A β-sheet is an awkward surface for a helical binder to grip. It offers no deep pocket, and on this one, greasy side chains lie among serines, threonines and glutamines, so a partner has to cover the first kind while supplying hydrogen bonds to the second. The sheet belonged to a PaaI family thioesterase from Alcaligenaceae.

The target sequence: MTQVVAAPLTGEHFGLHIPFMEAIGLLSLTSDHQSAVTRLPWREDNTNSRGDVHGGALMSALDYTLSAAARAHIPESGMATIEMSTQFLNPARGDIDFTATCLQIIDEIAYCTAEARDAKQRLVATASASFKVVRKRDRNTRV

The starting design, a 68-residue minibinder that laid two helices across the sheet: SEEEEDERIVRSQVRQLQRLIRFAKRKGLSKAEIRAIARNYFRQVKKLFKTPDAIREYARRARALLSA

Here is the predicted structure of the unmutated complex.
């Protein structure tokens, strides 16, 4: 039996170290071919003037979670965001869960969709994105 | 209401699908490839709706986008 522990360490993101995800406190919960799931615990530093989770923090968590869904299919590759579109549907209060799915990978582009929900399962936001698949060799040469 | 929320979600998801289709066309994907992406997108989006009427309305608008 493999260890099943919620990803309690910020900055540990499905095998990557991502300082910005650590900075907002994003937790990487699961990732497989079906979906990637993350959680953004509420913190004052991520809030807007009303104490709701800032749209920027939501978009950052969505971008990462969308890319993680794609990376689950090609784990040795990185994912570079080409385009992301977010619809904000309801105020983001408290802890927010993100679920993303990779729809298709064609011609080195991953197409993904995601949703964000609060603790009461209310839909807070949806997003779609496309990512350029960045192969291991390309990633090494771009450093 | 449920109906009002579903109507907002239909509009938002049709807009997102339209952007996805436009992007895929710009990248040179075939009609078959675009339809595959749209089918996978529909599978995820229908989970967002609370009423069968909203699912049907989304599907109607999505078909129109794919025919254009």
């Amino acid at each position: 039996m493999t260890q099943v522990v919620a990803a309690p360490l910020t900055g540990e993101h499905f095998g990557l170290h991502i300082p910005f995800m650590e900075a907002i406190g994003l937790l990487s919960l699961t990732s497989d071919h079906q979906s990637a799931v993350t959680r953004l615990p509420w913190r004052e530093d991520n809030t807007n003037s009303r104490g709701d989770v800032h749209g920027g923090a939501l978009m950052s968590a969505l971008d990462y979670t969308l890319s993680a869904a794609a990376r689950a299919h090609i784990p040795e590759s990185g994912m570079a965001t080409i385009e992301m579109s977010t619809q904000f549907l309801n105020p983001a209060r408290g802890d927010i869960d993100f679920t993303a799915t990779c729809l298709q990978i064609i011609d080195e582009i991953a197409y993904c969709t995601a949703e964000a929900r609060d603790a009461k399962q209310r839909l807070v936001a949806t997003a779609s994105a496309s990512f350029k698949v960045v192969r291991k060799r390309d990633r090494n040469t771009r450093v | 209401s449920e109906e009002e929320e579903d109507e907002r979600i239909v509009r938002s998801q049709v807009r997102q699908l339209q952007r996805l289709i436009r992007f895929a066309k710009r990248k040179g994907l075939s009609k078959a490839e675009i339809r595959a992406i749209a089918r996978n997108y529909f599978r995820q989006v229908k989970k967002l709706f609370k009423t069968p009427d909203a699912i049907r309305e989304y599907a109607r608008r999505a078909r129109a986008l794919l025919s254009a």

Every structure and every shift in binding was computed from modelled interfaces, and none was measured. Each candidate was compared with the template, the best design up to that point.

## Candidate 1: S12A

Binder S12, on the first helix, rested against target Q87. For the S12A variant, the predicted strength of binding shrank. Alanine still touched Q87, so the contacts did not explain the loss. The template stayed.

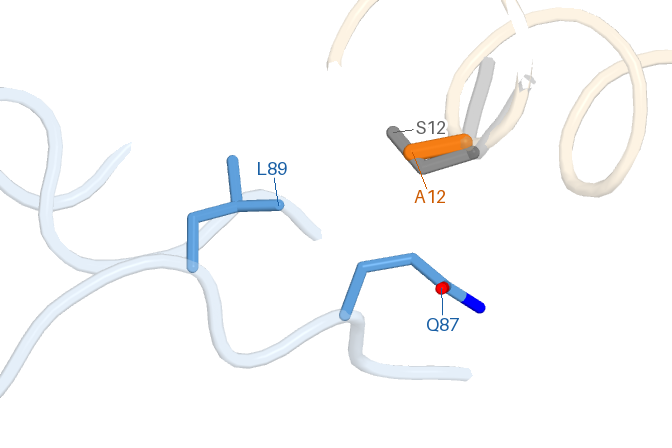
S12A near target Q87 and L89, with the old side chain gray, the new one orange and target residues blue. Dashes in these pictures mark polar contacts in a single prediction; only those that persist from model to model count as bonds in the text.

## Candidate 2: F23Y

Further along that helix, F23 covered target I82, I109, Y111 and S130. F23Y strongly disfavored binding in the model, and no reliable pose emerged. This largely greasy patch may have had no room for an added hydroxyl.

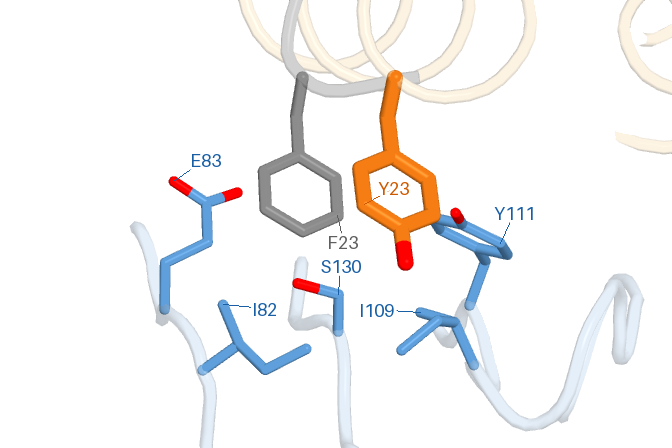
F23Y among target I82, I109, Y111 and S130.

## Candidate 3: E5R+Q16N+L48Q

Binder E5 grazed target N90, Q16 hydrogen-bonded to T126 while touching Q87 and A127, and L48 lay on E115 and L123. The predicted outcome was a large loss of affinity. The binder could not be placed convincingly, and no single change could yet be blamed.

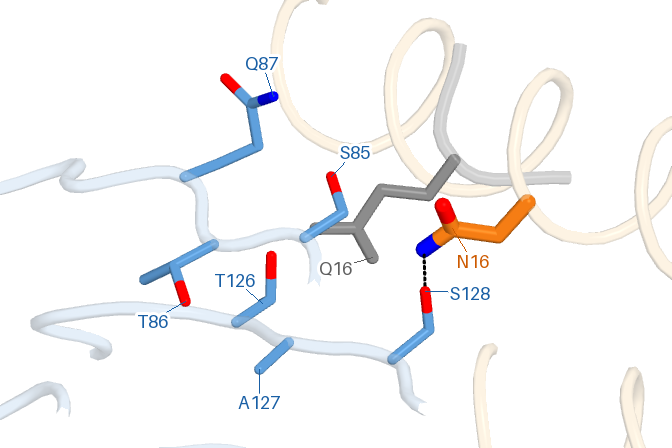
Q16N near target S85, Q87, T126 and A127.

## Candidate 4: Y41F

Y41, on the second helix, sat on target L103 and T113. Put simply, Y41F was predicted to make the binder stick more tightly, and it became the template. The ring kept both contacts, while binder Q16 traded a hydrogen bond to target T126 for one to S85. Probably this spot suited a ring with no polar group to bury.

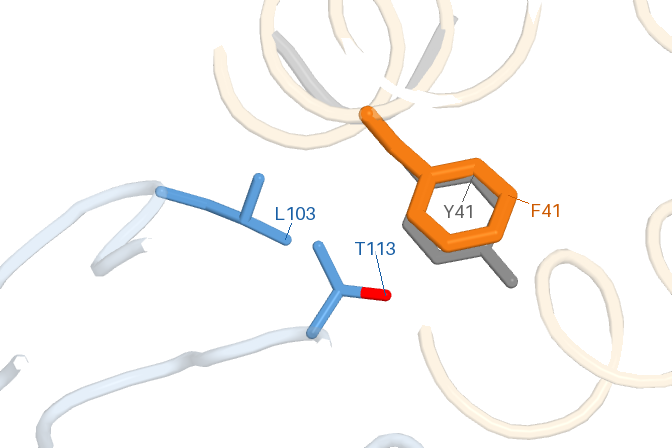
Y41F against target L103 and T113.

## Candidate 5: R8I

Binder R8 lay against target L89 and hydrogen-bonded to its backbone and to N90. In the R8I variant, the modelled interaction was greatly weakened, leaving no trustworthy pose. Isoleucine's side chain cannot donate hydrogen bonds, which likely cost the helix its hold on this loop.

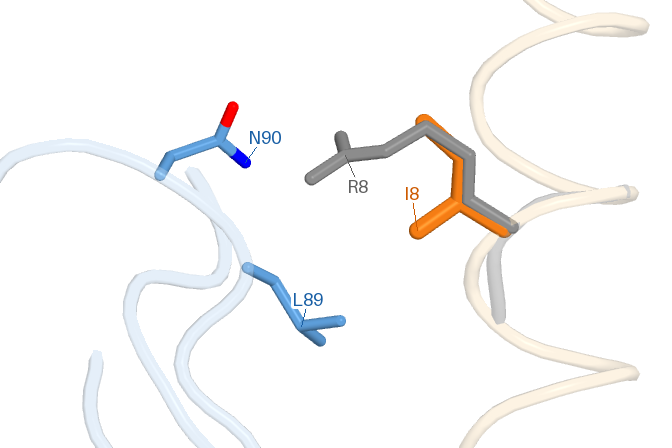
R8I overlaid on the earlier pose, beside target L89 and N90.

## Candidate 6: Q16P

Binder Q16 now hydrogen-bonded to target S85 and S128 and leaned on Q87. Q16P seemed to hurt predicted binding badly. The binder adopted a different pose, with proline against target R39. Proline presumably both erased the polar contacts and strained the helix.

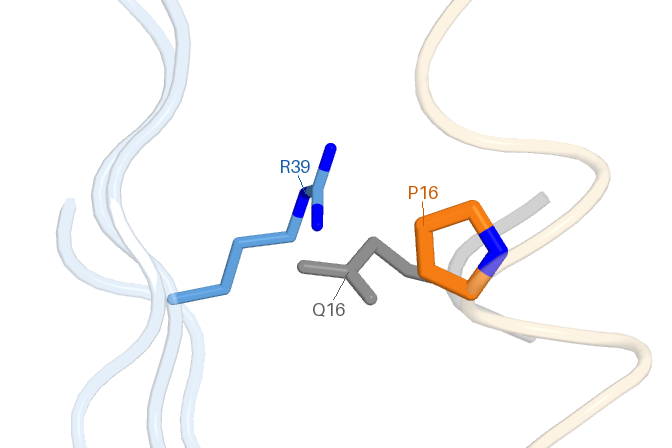
Q16P near target R39, with the old binder laid onto the new pose.

## Candidate 7: E5R

Binder E5, which only brushed target N90, was changed alone. For E5R, the computed strength of binding fell sharply, and no dependable pose remained. So faint a contact does not explain this, though the charge reversal may have mattered. This change might have been enough to sink candidate 3.

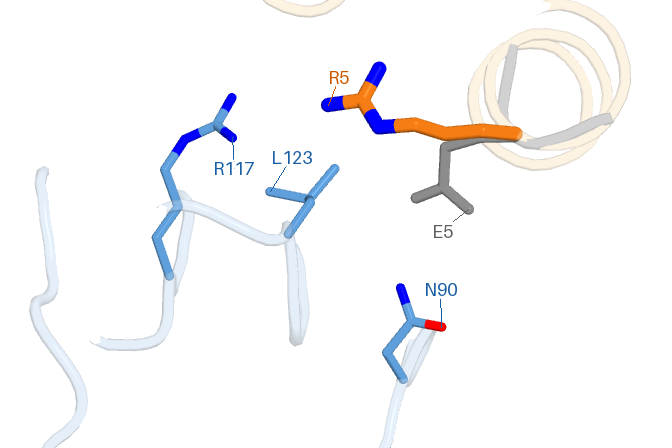
E5R overlaid on the earlier pose, near target N90, R117 and L123.

## Candidate 8: L20F

L20, midway along the first helix, pressed on target S128. L20F heavily disfavored predicted binding, and the model found no convincing placement. A rigid ring was probably too bulky where the helix ran close to the sheet.

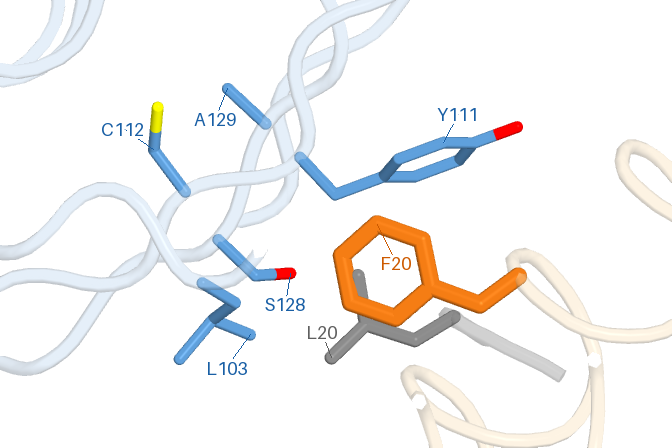
L20F near target Y111, S128 and A129.

## Candidate 9: E33D

E33, on the second helix, touched target I106 and sat near the like charge of D107. The prediction for E33D was a loss of affinity. Aspartate still reached I106 and no longer lay close to D107, but its shorter chain may have covered the isoleucine less well.

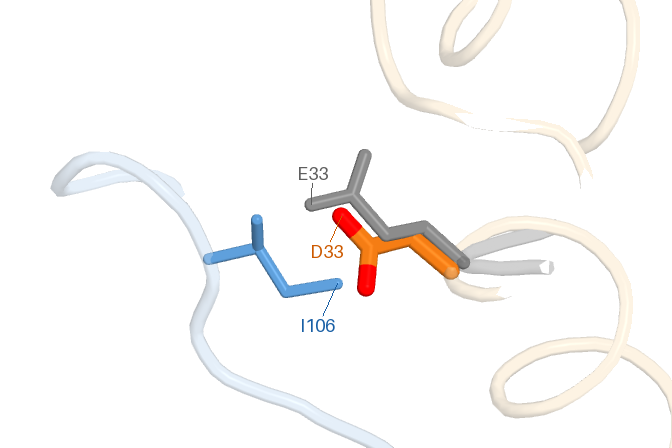
E33D beside target I106.

## Candidate 10: S12Y+F23Q+A24L

Binder S12 touched target Q87, F23 covered I82, Y111 and S130, and A24 just reached Y111. Together, these changes were expected to make the binder stick far less tightly. No credible pose emerged. Crowding at positions 12 and 24 was plausible, but the causes could not be separated.

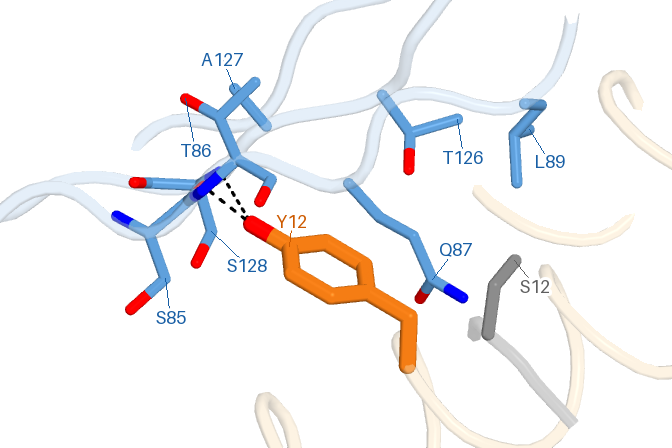
S12Y near target Q87, L89 and T126.

## Candidate 11: R15A

R15, on the first helix, hydrogen-bonded to target Q87. In the R15A variant, the predicted interaction was strengthened, making it the template. Alanine made no lasting contact, so the contacts did not account for the gain. Perhaps that hydrogen bond had not repaid the cost of ordering a long, flexible side chain.

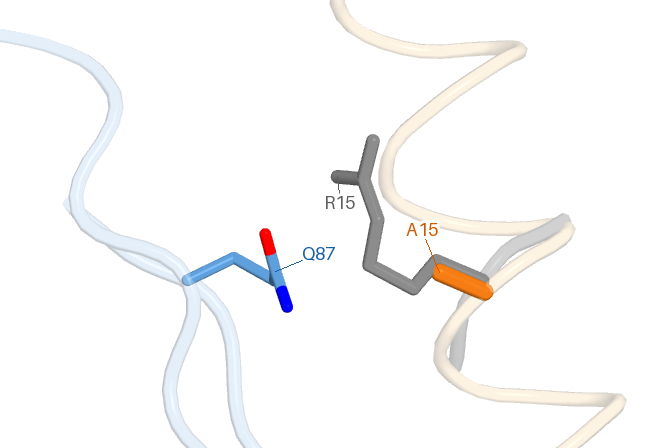
R15A beside target Q87.

## Candidate 12: I9V+Q16N+F41L

Binder I9 lay on target L123, Q16 hydrogen-bonded to S85 and touched Q87, and F41 covered L103 and T113. The combination appeared very harmful to computed binding, and the pose became uncertain. Shrinking three contact residues at once may have left too loose a fit.

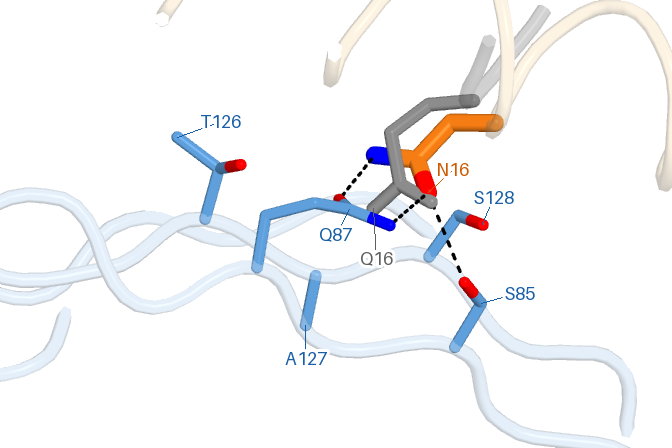
Q16N near target S85, Q87 and S128.

## Candidate 13: N40K

N40, on the second helix, touched target L103 and hydrogen-bonded to its backbone and to Q104. For N40K, the predicted strength of binding grew, and the change entered the template. Lysine kept all these contacts. Elsewhere, binder E33 moved away from target D107, while binder L20 and I37 lost contact with target S128 and I106, respectively. Less repulsion, or lysine's greater liking for helices, may have helped.

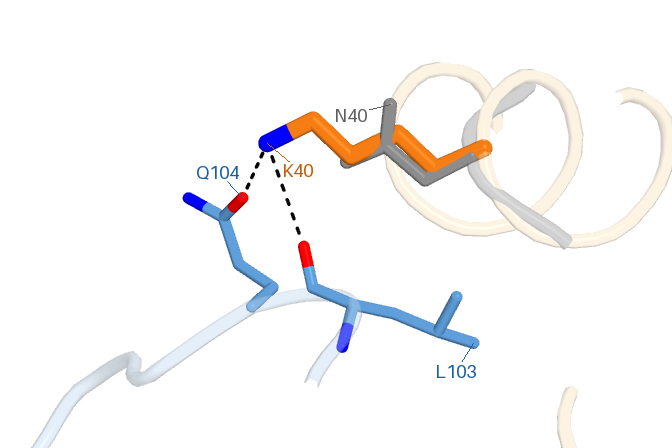
N40K beside target L103 and Q104.

## Candidate 14: Q16N+F23T+P52E

Binder Q16 engaged target S85 and Q87, F23 spanned I82, E83, I109, Y111 and S130, and P52, on the third helix, had no stable contact. These changes together favored binding in the model, and all were carried forward.

N16 hydrogen-bonded to target S85 and T126 and, through backbone, to S128. T23 hydrogen-bonded to target E83 and still touched Y111 and S130, while E52 stayed clear. Binder S12 gained a hydrogen bond to T126 and L20 settled onto Y111 and S128, though binder Q13 and R19 lost theirs to T126 and S85. Two shorter side chains may have let the helix sit closer, but no change could be credited alone.

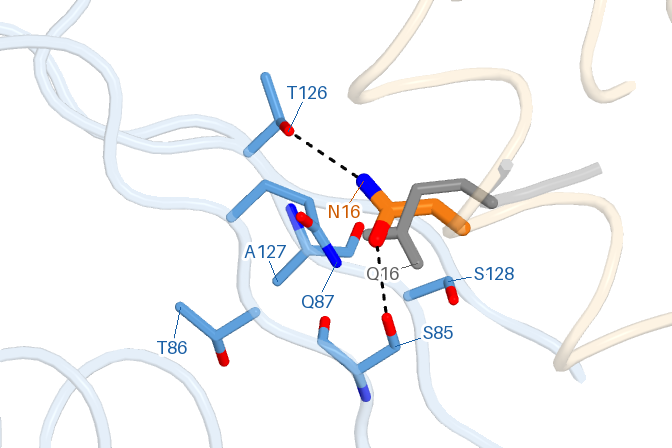
Q16N among target S85, T126, A127 and S128.

## Candidate 15: Q44V

Q44, on the second helix, rested on target T101 and T113 and hydrogen-bonded to T101. The computed result for Q44V was a large drop in affinity. Valine touched target I109 instead, and binder L20 left A129. A short nonpolar side chain probably could not hold the helix over the threonines.

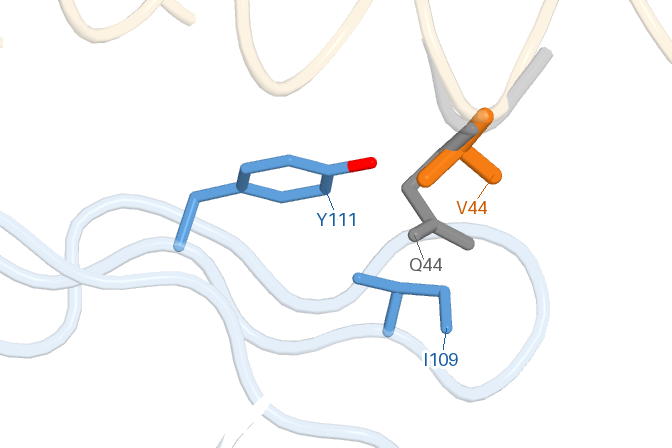
Q44V near target I109 and Y111, with the old binder laid onto the new pose.

## Candidate 16: E33Q

Binder E33 now touched only target I106. With E33Q, the binder was predicted to stick about as before, and the template stayed. Glutamine kept the contact. Taken with E33D, this suggested that length mattered more than charge here.

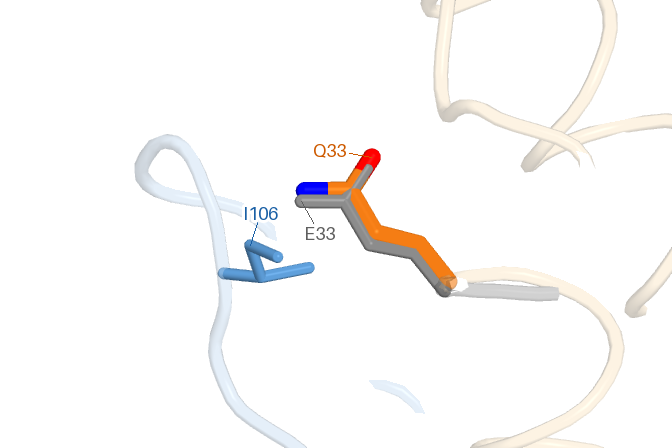
E33Q beside target I106.

## Candidate 17: N16V

Binder N16 was hydrogen-bonded to target S85, T126 and S128 and lay against A127. In the N16V variant, the modelled interaction was much weakened. Valine touched only Q87. Binder Q13 regained its bond to target T126, but S12 lost its own, and L20 left Y111 and S128. The target's hydroxyls apparently needed a polar partner here.

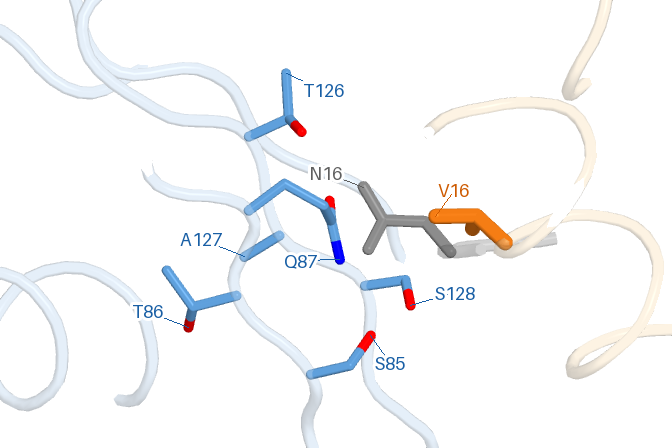
N16V among target S85, Q87, T126 and S128.

## Candidate 18: R8W

Binder R8 still hydrogen-bonded to target N90 and the L89 backbone. R8W seemed to damage predicted binding severely. Tryptophan lay on target Q87 and L89 without those bonds, and the pose shifted. Binder I9 and S12 lost their contacts, while new ones formed around target I106 and D107. As with isoleucine, nonpolar bulk seemed a poor substitute for arginine's hydrogen bonds.

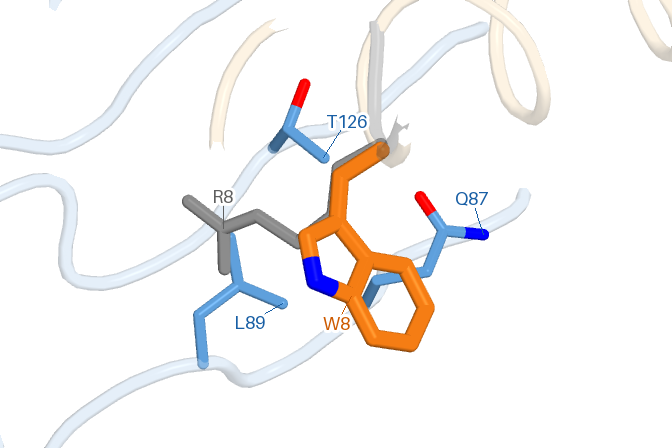
R8W near target Q87, L89 and T126, with the old binder laid onto the new pose.

## Candidate 19: S12A+N16Q+F41L

Binder S12 touched target Q87 and bonded to T126, N16 bridged S85, T126 and S128, and F41 covered L103 and T113. For this variant, the expected strength of binding declined. A12 lost its hydrogen bond, Q16 still bonded to S85 and T126, and L41 kept both contacts. Binder L20 left target Y111, S128 and A129, hinting that the helix had lifted, though no one change could be singled out.

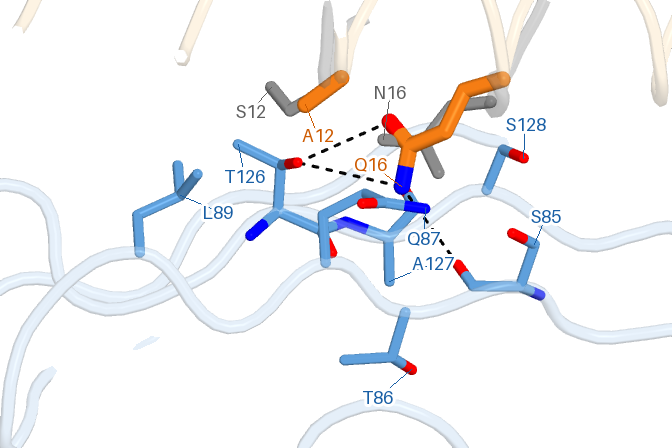
N16Q and S12A near target S85, Q87, T126 and S128.

## What this target wants

The best design was candidate 14, which carried R15A+Q16N+F23T+N40K+Y41F+P52E. Its interface was modelled with confidence, and its predicted binding was far better than the starting design's.

Its sequence: SEEEEDERIVRSQVANLQRLIRTAKRKGLSKAEIRAIARKFFRQVKKLFKTEDAIREYARRARALLSA

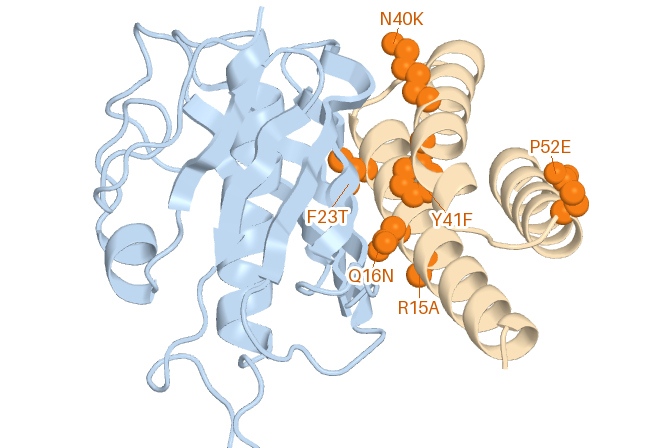
The final complex, with the target pale blue, the binder pale orange and side chains that differ from the start as orange spheres.

On the binder's first helix, the predictions favored arginine at 8 to hold target L89 and N90, serine at 12, and an amide at 16 among target S85, T126 and S128. They favored alanine over arginine at 15, and leucine over phenylalanine at 20. Asparagine at 16 and threonine at 23 were supported only as part of a combination.

On the second helix, they favored glutamate or glutamine at 33 against target I106, lysine at 40 beside L103 and Q104, phenylalanine at 41 over L103 and T113, and glutamine at 44 to bond with T101.

They argued against nonpolar replacements at 8, 16 and 44, extra bulk at 20, tyrosine at 23, a shorter chain at 33 and arginine at 5. Overall, the modelled sheet preferred compact side chains along the middle of the first helix, with hydrogen bonds anchoring the edges.